Client: My target is an archaeal KEOPS complex subunit. The site combines a greasy helix face, a strand, and a polar loop. How does a nanobody cover the hydrophobic parts while satisfying the polar groups beside them?

The target sequence is: MGEQEYEVEITHEGEEEVLRKFLAAMPNFGDNGSKIVAEISNNILRIKITAGDIKTIRSLGDKVMVAMAEIEDSL

The starting nanobody is: QVQLQESGGGLVQAGGSLKLSCTASGLISSLKTMGWFRQIARKKREFVASIYSLGGGTNYLDSVKGRFIISRDDAKNTLYLQMNSLKPEDTAVYYCAAAREYVLGIGDDGYDYWGQGTQVTVSS

The two are predicted to dock like this:
């Protein structure tokens, strides 16, 4: 069996200045077993999470969603 | 390709300071994340600090917060790590890293480019 790699993408729309504030306020996530990257373009923040198991993907995805909600409430 | 070269490592007494530099070379249009990792022999690389190109947002390992300051000078293609109040447990090889994307985690998998490392040794 080959190794499995799981990926999820989370997006958030907004003005780029606001999206930069979201990015700067995001906490650190994950460990050396996961990859979390983001981009901002066309008024969309795209966060991509890659990990070797589905539980890690779900846990990190949930943490990102919570962080985004908390940052949005503080703006 | 981007090539990264660290400098500024060395031997320092506990409580002392060092400033690391990392110069980027090659064709570089944008590095959205730059950071520092460190490695003690036979252990996995440990995240130390990172900085984003936009807004200068920074992230730090909890054990170095308040002692280390990451900064970048985009005009010189240079990343810095000011290390103050150094402790013996800070002894490691320090690596400069960079990515074309914003890296949100503490893992090293999101970084595209790596330097060769510079040794920092803190004596008691």
């Amino acid at each position: 069996m080959g190794e499995q790699e799981y990926e999820v993408e989370i997006t958030h729309e907004g003005e780029e200045e606001v999206l930069r504030k979201f990015l700067a306020a995001m906490p650190n996530f994950g460990d050396n077993g996961s990859k979390i990257v983001a981009e901002i373009s066309n008024n969309i923040l795209r966060i991509k999470i890659t990990a070797g198991d589905i539980k890690t993907i779900r846990s990190l995805g949930d943490k990102v969603m919570v962080a985004m909600a908390e940052i949005e409430d503080s703006l | 390709q981007v090539q990264l070269q660290e400098s500024g490592g060395g031997l320092v007494q506990a409580g002392g300071s060092l400033k690391l530099s990392c110069t980027a070379s090659g064709l570089i249009s944008s590095l959205k994340t730059m950071g520092w990792f460190r490695q003690i022999a036979r252990k996995k690389r440990e995240f130390v600090a990172s900085i984003y190109s936009l807004g200068g947002g920074t992230n730090y390992l909890d054990s170095v917060k308040g002692r280390f300051i990451i900064s970048r000078d985009d005009a010189k293609n240079t990343l810095y790590l000011q290390m103050n109040s150094l402790k013996p447990e800070d002894t490691a090889v320090y690596y400069c890293a960079a990515a074309r994307e914003y890296v949100l985690g503490i893992g090293d998998d999101g970084y595209d480019y790596w330097g060769q490392g510079t040794q920092v040794t803190v004596s008691s």

Consultant: Every structure and binding effect here is a model's prediction, not a measurement. Numbering runs sequentially along each chain, not by an antibody scheme.

Initially, the binder's CDR3 makes backbone hydrogen bonds from Tyr102 to target Ala38, from Leu104 to Phe29 and Ile36, and from Ile106 to Phe29. CDR2 touches target Arg20, Leu23 and Asn28. Each trial makes substitutions in the parent, the best design so far.

Client: Which way does Y102F+I106Y shift affinity?

Consultant: Neither way; predicted affinity is about unchanged, so the parent stays. Phe102 keeps the contacts with target Leu23 and Ala38, suggesting the hydroxyl is dispensable. Tyr106 gives up packing on target Gly30 and Asp31 but adds a backbone bond to Gly30.

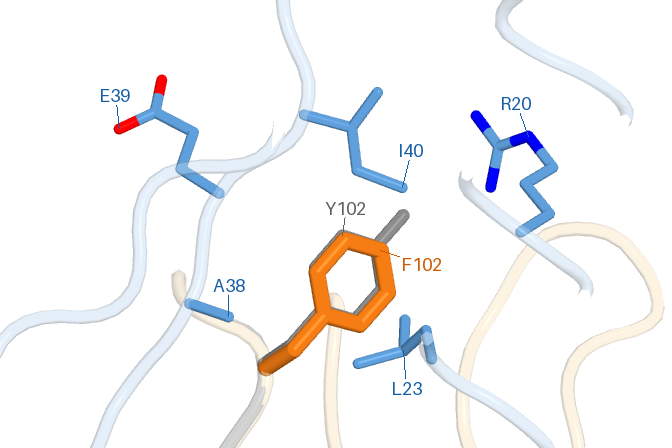
Y102F near target Leu23 and Ala38, with the old side chain gray, the new one orange and target residues blue. Here and below, any dashes link polar atoms that lie close in one sampled model; some don't hold up in repeat predictions, and the text doesn't count them.

Client: Would Y102M+L104M compromise the binder's hold?

Consultant: Yes, the predicted loss is large. No reliable pose emerges. In the parent, Leu104 nestles among target Leu23, Phe29, Ile36, Ala38 and Ile47. Two flexible methionines may define this hydrophobic fit less well than a ring and a branched chain.

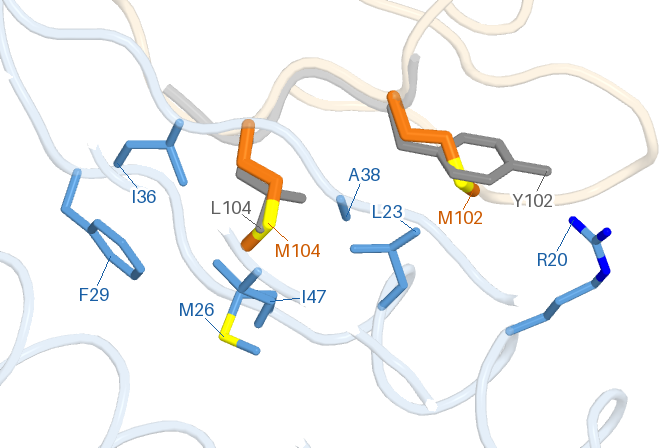
Y102M+L104M with target Leu23, Phe29, Ile36 and Ala38.

Client: Does binding get better or worse with G105T+G107P?

Consultant: Worse, the model predicts. Both glycines only graze the target. Thr105 now contacts target Lys35 and Ile36, and Pro107 meets Gly30 and Asp31, but binder Arg45 loses its bond to Asn32 and Leu104 leaves Ala38. Restricting the loop's backbone may cost more than the new contacts return.

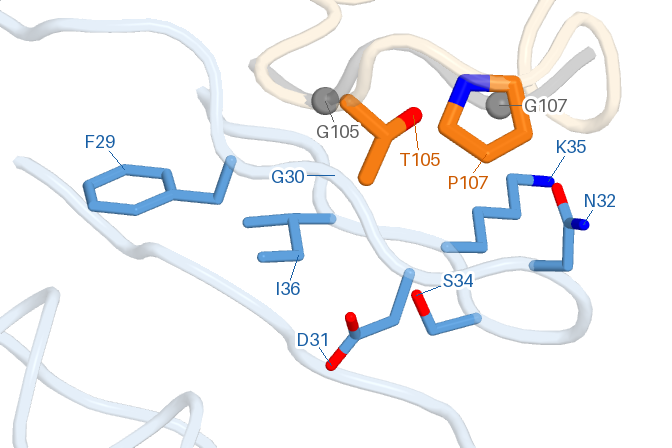
G105T+G107P with target Gly30, Asp31, Lys35 and Ile36.

Client: I need something at least as good as the parent. Does L104G+G105W clear that bar?

Consultant: No, it is predicted to fall far short, with no dependable binding arrangement. Glycine removes the side chain that fills the target's hydrophobic pocket, and a tryptophan one position along presumably cannot replace it.

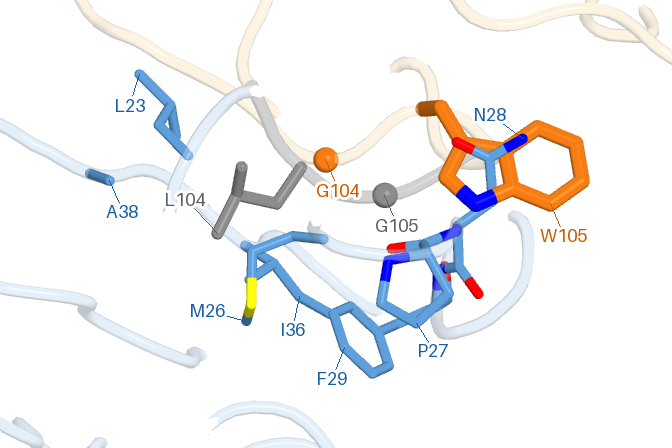
L104G+G105W laid onto the parent's pose, near target Leu23, Phe29 and Ile36.

Client: Which direction do you predict for L104I+G105H?

Consultant: Neither; affinity likely stays put, and so does the parent. Ile104 keeps both backbone bonds and still meets target Phe29, Ile36 and Ile47, though not Leu23 or Ala38. His105 adds hydrogen bonds to target Asn28 and Ile36, perhaps compensating. Position 105 can therefore accommodate a sizeable side chain.

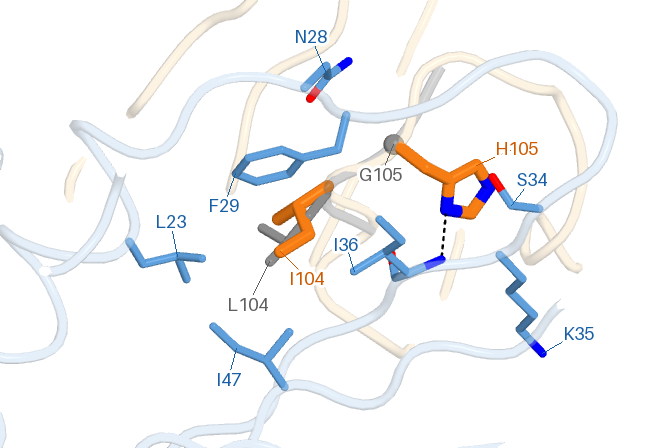
L104I+G105H with target Asn28, Phe29, Ile36 and Ile47.

Client: Is G105M+G110E likely to loosen the hold?

Consultant: Yes, severely, by prediction. The model cannot place this binder with confidence. Gly110 lies close to target Lys35 and Val37, so glutamate might seem a partner for the lysine. Losing two glycines may instead disturb the loop's shape, but there are no contacts to confirm that.

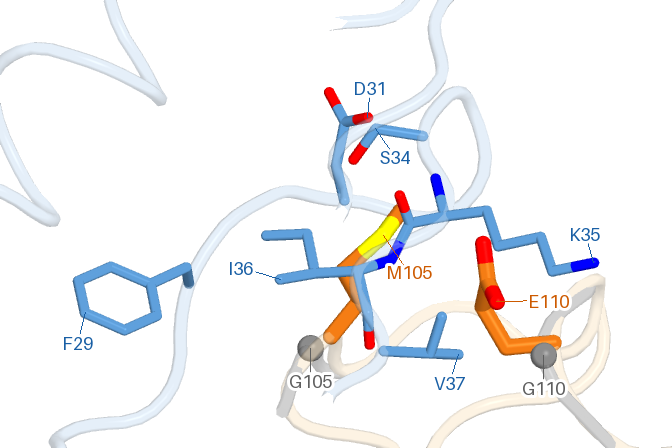
G105M+G110E laid onto the parent's pose, near target Phe29, Lys35, Ile36 and Val37.

Client: Is binding better or worse with G57A+D109N?

Consultant: Better, according to the prediction, and this becomes the parent. Ala57 rests its methyl on target Ala24, which glycine only brushed. Asn109 stays against target Lys35 and adds a hydrogen bond to the Asn32 backbone; an amide can donate where a carboxylate cannot. Either substitution could be responsible.

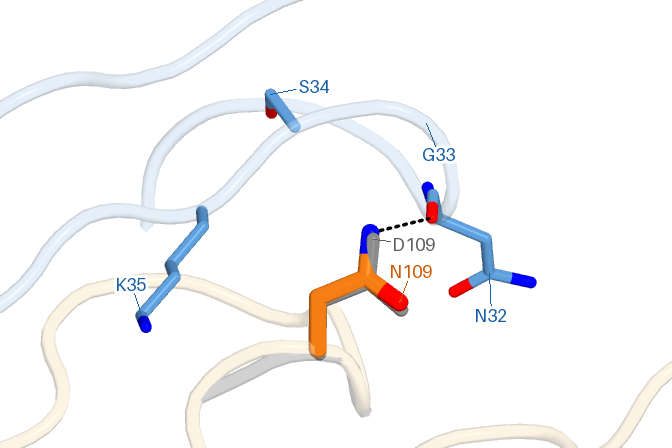
D109N with target Asn32 and Lys35.

Client: Does L54V+N109D at least match this parent?

Consultant: No, it is expected to fall well short. Restoring Asp109 removes the bond to target Asn32, and a new salt bridge from binder Lys32 to target Glu39 is not enough to offset the loss. Val54 still touches target Arg20, but its shorter, beta-branched side chain may share the blame.

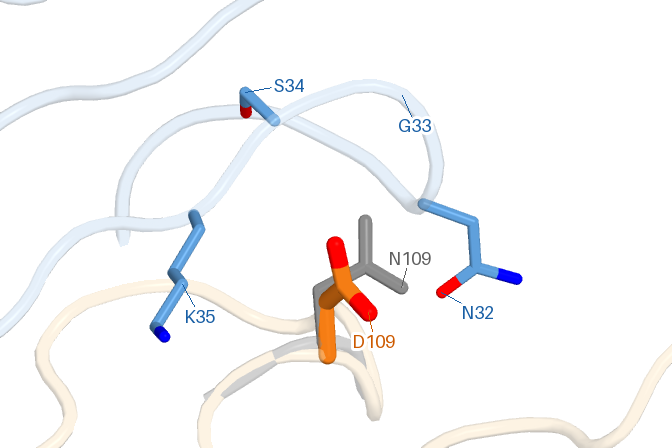
N109D with target Asn32 and Lys35.

Client: Where does I106P+D112E move affinity?

Consultant: Downward; predicted affinity drops sharply. Pro106 still touches target Gly30 and Asp31 but loses Asn28 and the backbone bond to Phe29. Proline has no amide hydrogen to donate, making it the likelier culprit, since binder position 112 has no steady target contact with either acid.

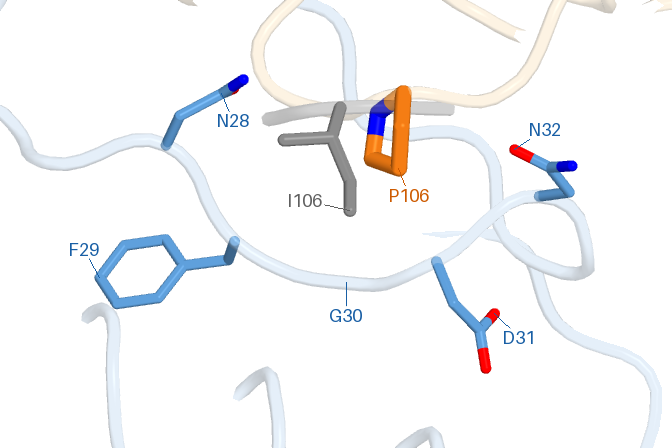
I106P with target Asn28, Phe29, Gly30 and Asp31.

Client: Would Y102K+G105R undermine the hold?

Consultant: Yes, it is predicted to be much weaker. No trustworthy pose appears. Lysine puts a charge where the tyrosine ring covered target Leu23 and Ala38, while arginine adds another near Phe29. Both could be costly beside nonpolar surface.

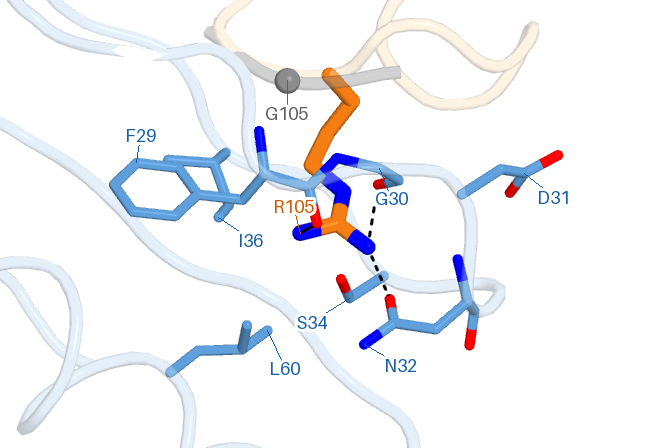
G105R near target Phe29, Asp31 and Ile36.

Client: And with L54I+Y102M, is binding worse or better?

Consultant: Much worse, most likely. Yet Ile54 still meets target Arg20, and Met102 keeps Leu23 and Ala38, backbone bond included. Binder Tyr52 slips off target Leu23, hinting at poorer packing around the helix, but the contacts hardly explain so large a drop.

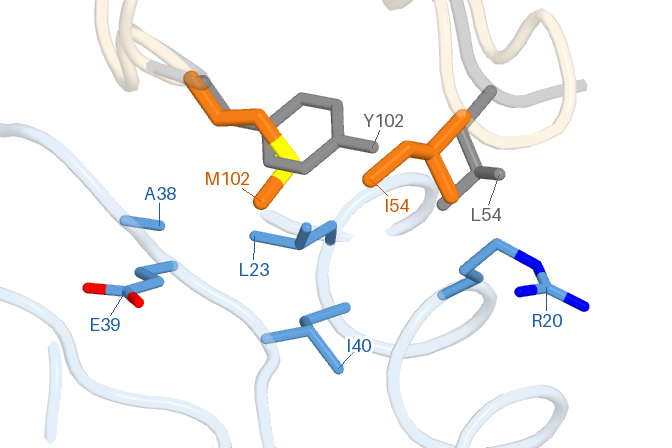
L54I+Y102M with target Arg20, Leu23 and Ala38.

Client: Does L54I+N59L reach the parent's standard?

Consultant: No, it falls short in the prediction. The pose shifts: Ile54 moves from target Arg20 to Phe22, Met68 and Glu72, and Leu59 lands on Val8 and Glu9 instead of Asn28. Binder Ile106 loses its backbone bond to Phe29. These greasy contacts apparently cannot replace the original arrangement.

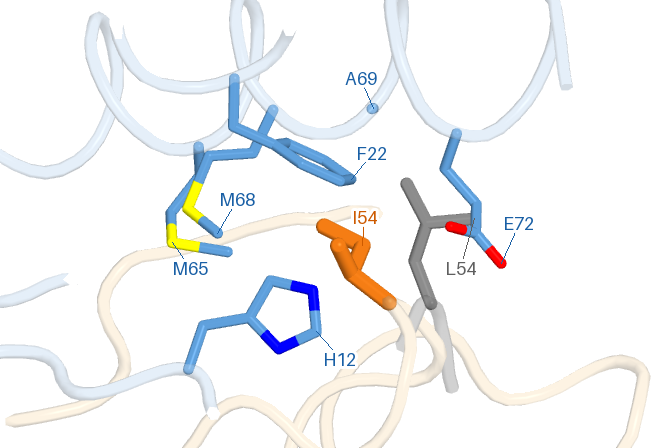
L54I near target Phe22, Met68 and Glu72, with the old binder laid onto the new pose.

Client: Predict the direction for E101F+Y102W.

Consultant: Downward; affinity likely drops. Phe101 adds target Glu39 to the existing Val37 contact, and Trp102 extends to Glu39 and Ile40. However, binder Tyr52 again leaves Leu23. The larger rings may crowd their neighbors, so touching more of the target need not help.

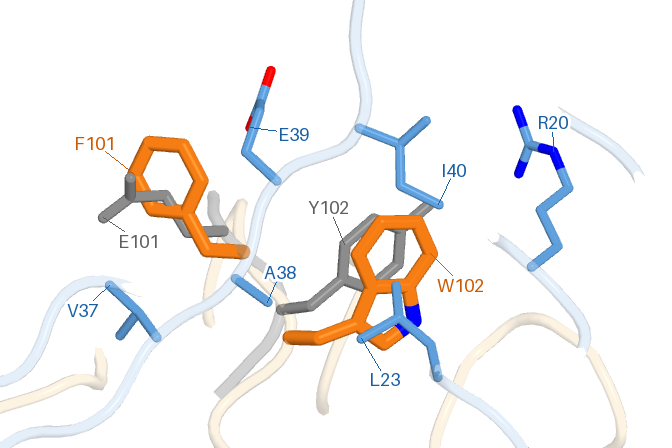
E101F+Y102W with target Leu23, Val37, Glu39 and Ile40.

Client: Would Y52F+I106F compromise the hold?

Consultant: Unlikely; the predicted hold tightens greatly, making this the parent. Phe52 stays on target Leu23 without a hydroxyl to satisfy. Phe106 keeps its backbone bond and now packs against Phe29 as well as Asn28 and Gly30, leaving Asp31. Binder Asn59 gains hydrogen bonds to Asn28, and Leu54 moves from Arg20 to Ala24. CDR2 and CDR3 seem to settle together, so neither substitution earns sole credit.

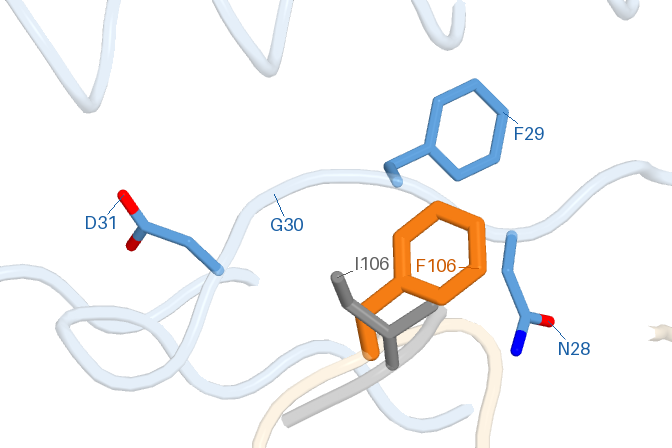
I106F with target Asn28, Phe29 and Gly30.

Client: Can you tell me whether the E101K+G107H variant binds more tightly or less?

Consultant: Far less tightly, the model suggests. Lys101 turns a like-charge encounter with target Glu39 into a salt bridge, and His107 bonds to the Ile36 backbone where glycine skimmed Asp31, Asn32 and Ser34. But binder Leu54 leaves Leu23 and Ala24, and Arg45 loses Asn32. The local gains may come at the expense of the overall seating.

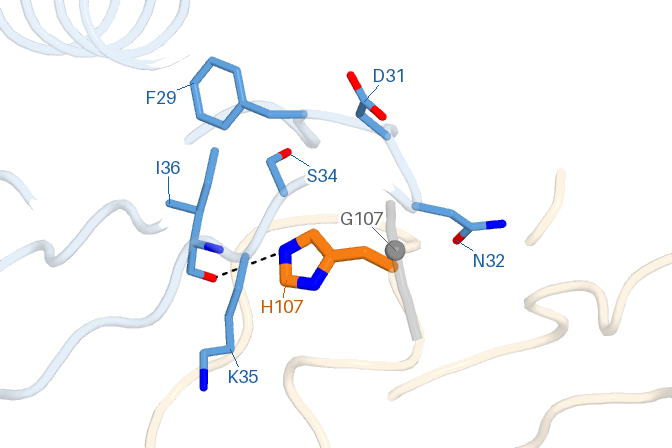
G107H with target Asn32, Lys35 and Ile36.

Client: Is E101I+F106H at least as good as the parent?

Consultant: No, it is predicted to be far weaker. Ile101 removes the charge and touches target Val37 and Glu39. His106 hydrogen-bonds to Asn28 but loses both packing and backbone bonding with Phe29, while binder Asn59 loses its bonds to Asn28. The smaller, polar ring may disrupt that network.

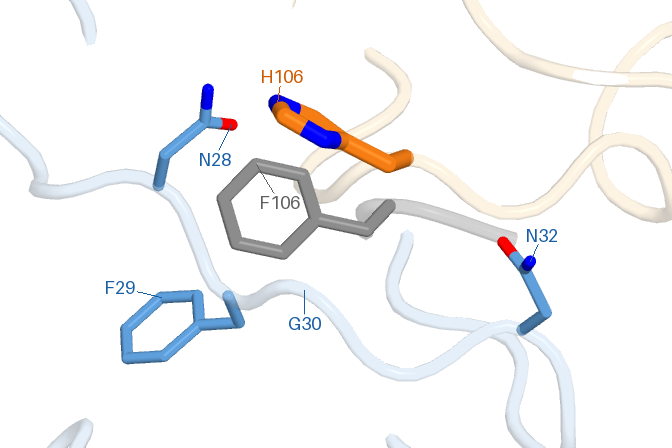
F106H with target Asn28, Phe29 and Gly30.

Client: Which way does F106Y+G110N push affinity?

Consultant: Neither; it is likely about the same, and the parent stands. Tyr106 preserves the packing and backbone bond with target Phe29. Asn110 adds bonds to the backbone of Ser34 and Ile36, perhaps balancing those lost by binder Arg45 and Asn59.

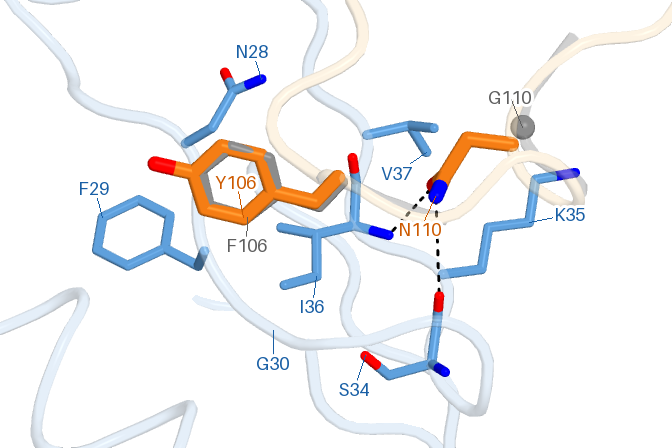
F106Y+G110N with target Phe29, Ser34 and Ile36.

Client: Would E101R+F106I weaken the hold?

Consultant: Yes, substantially, in the model. Arg101 forms a salt bridge with target Glu39, but Ile106 retains only Asn28, losing Phe29 and Gly30. Binder Phe52 leaves Leu23, and Gly105 loses its backbone bond to Ile36. Isoleucine did bond to Phe29 in earlier parents, so Arg101 may contribute to the disruption.

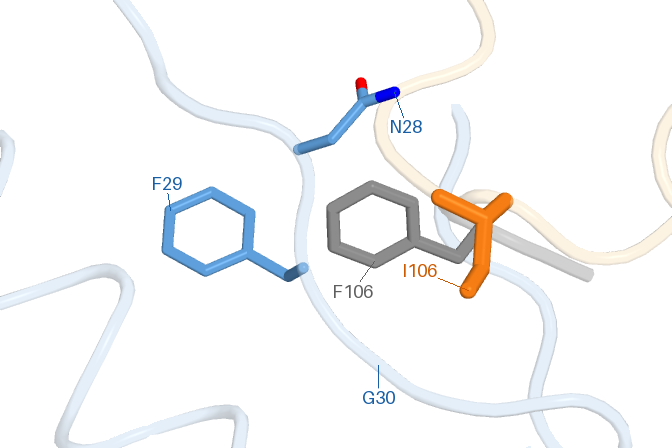
F106I with target Asn28, Phe29 and Gly30.

Client: Which design comes out best?

Consultant: The one carrying Y52F+G57A+I106F+D109N. It is predicted to bind far better than the start, with a confidently modelled interface.

Its sequence is: QVQLQESGGGLVQAGGSLKLSCTASGLISSLKTMGWFRQIARKKREFVASIFSLGGATNYLDSVKGRFIISRDDAKNTLYLQMNSLKPEDTAVYYCAAAREYVLGFGDNGYDYWGQGTQVTVSS

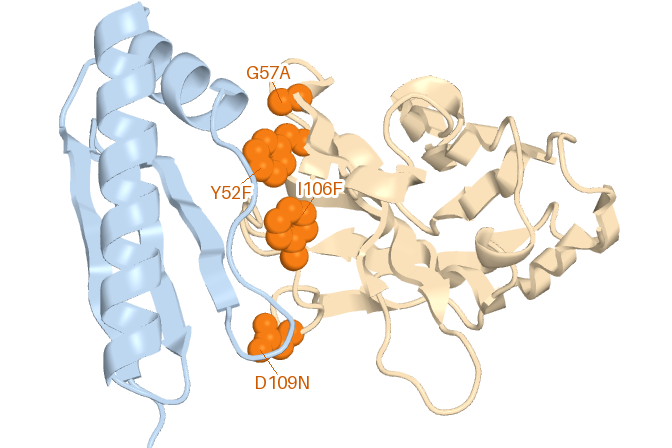
The whole final complex, with the target pale blue, the binder pale orange and side chains that differ from the start as orange spheres.

Client: So what does this target want from a binder?

Consultant: The predictions favor a CDR3 whose backbone bonds to target Phe29, Ile36 and Ala38. Binder position 104 suits a branched hydrophobe, leucine or isoleucine, reaching Ile36 and Ile47. Position 102 suits tyrosine or phenylalanine over Leu23 and Ala38, and position 106 suits either ring along the loop at Phe29. Neutral Asn109 sits beside target Lys35.

In CDR2, they favor nonpolar Phe52, Leu54 and Ala57 against target Leu23 and Ala24, with Asn59 hydrogen-bonding to Asn28.

They disfavor proline at 106 or 107, beta-branching at 54, methionine or lysine at 102, and emptying the pocket at 104. Glycine is the safest choice at 105, 107 and 110, although His105 and Asn110 are tolerated. Every variant replacing Glu101 fares worse, even with a salt bridge to target Glu39. Because all substitutions come in pairs, these preferences are inferences, but they consistently warn against trading backbone bonds and hydrophobic fit for one attractive new contact.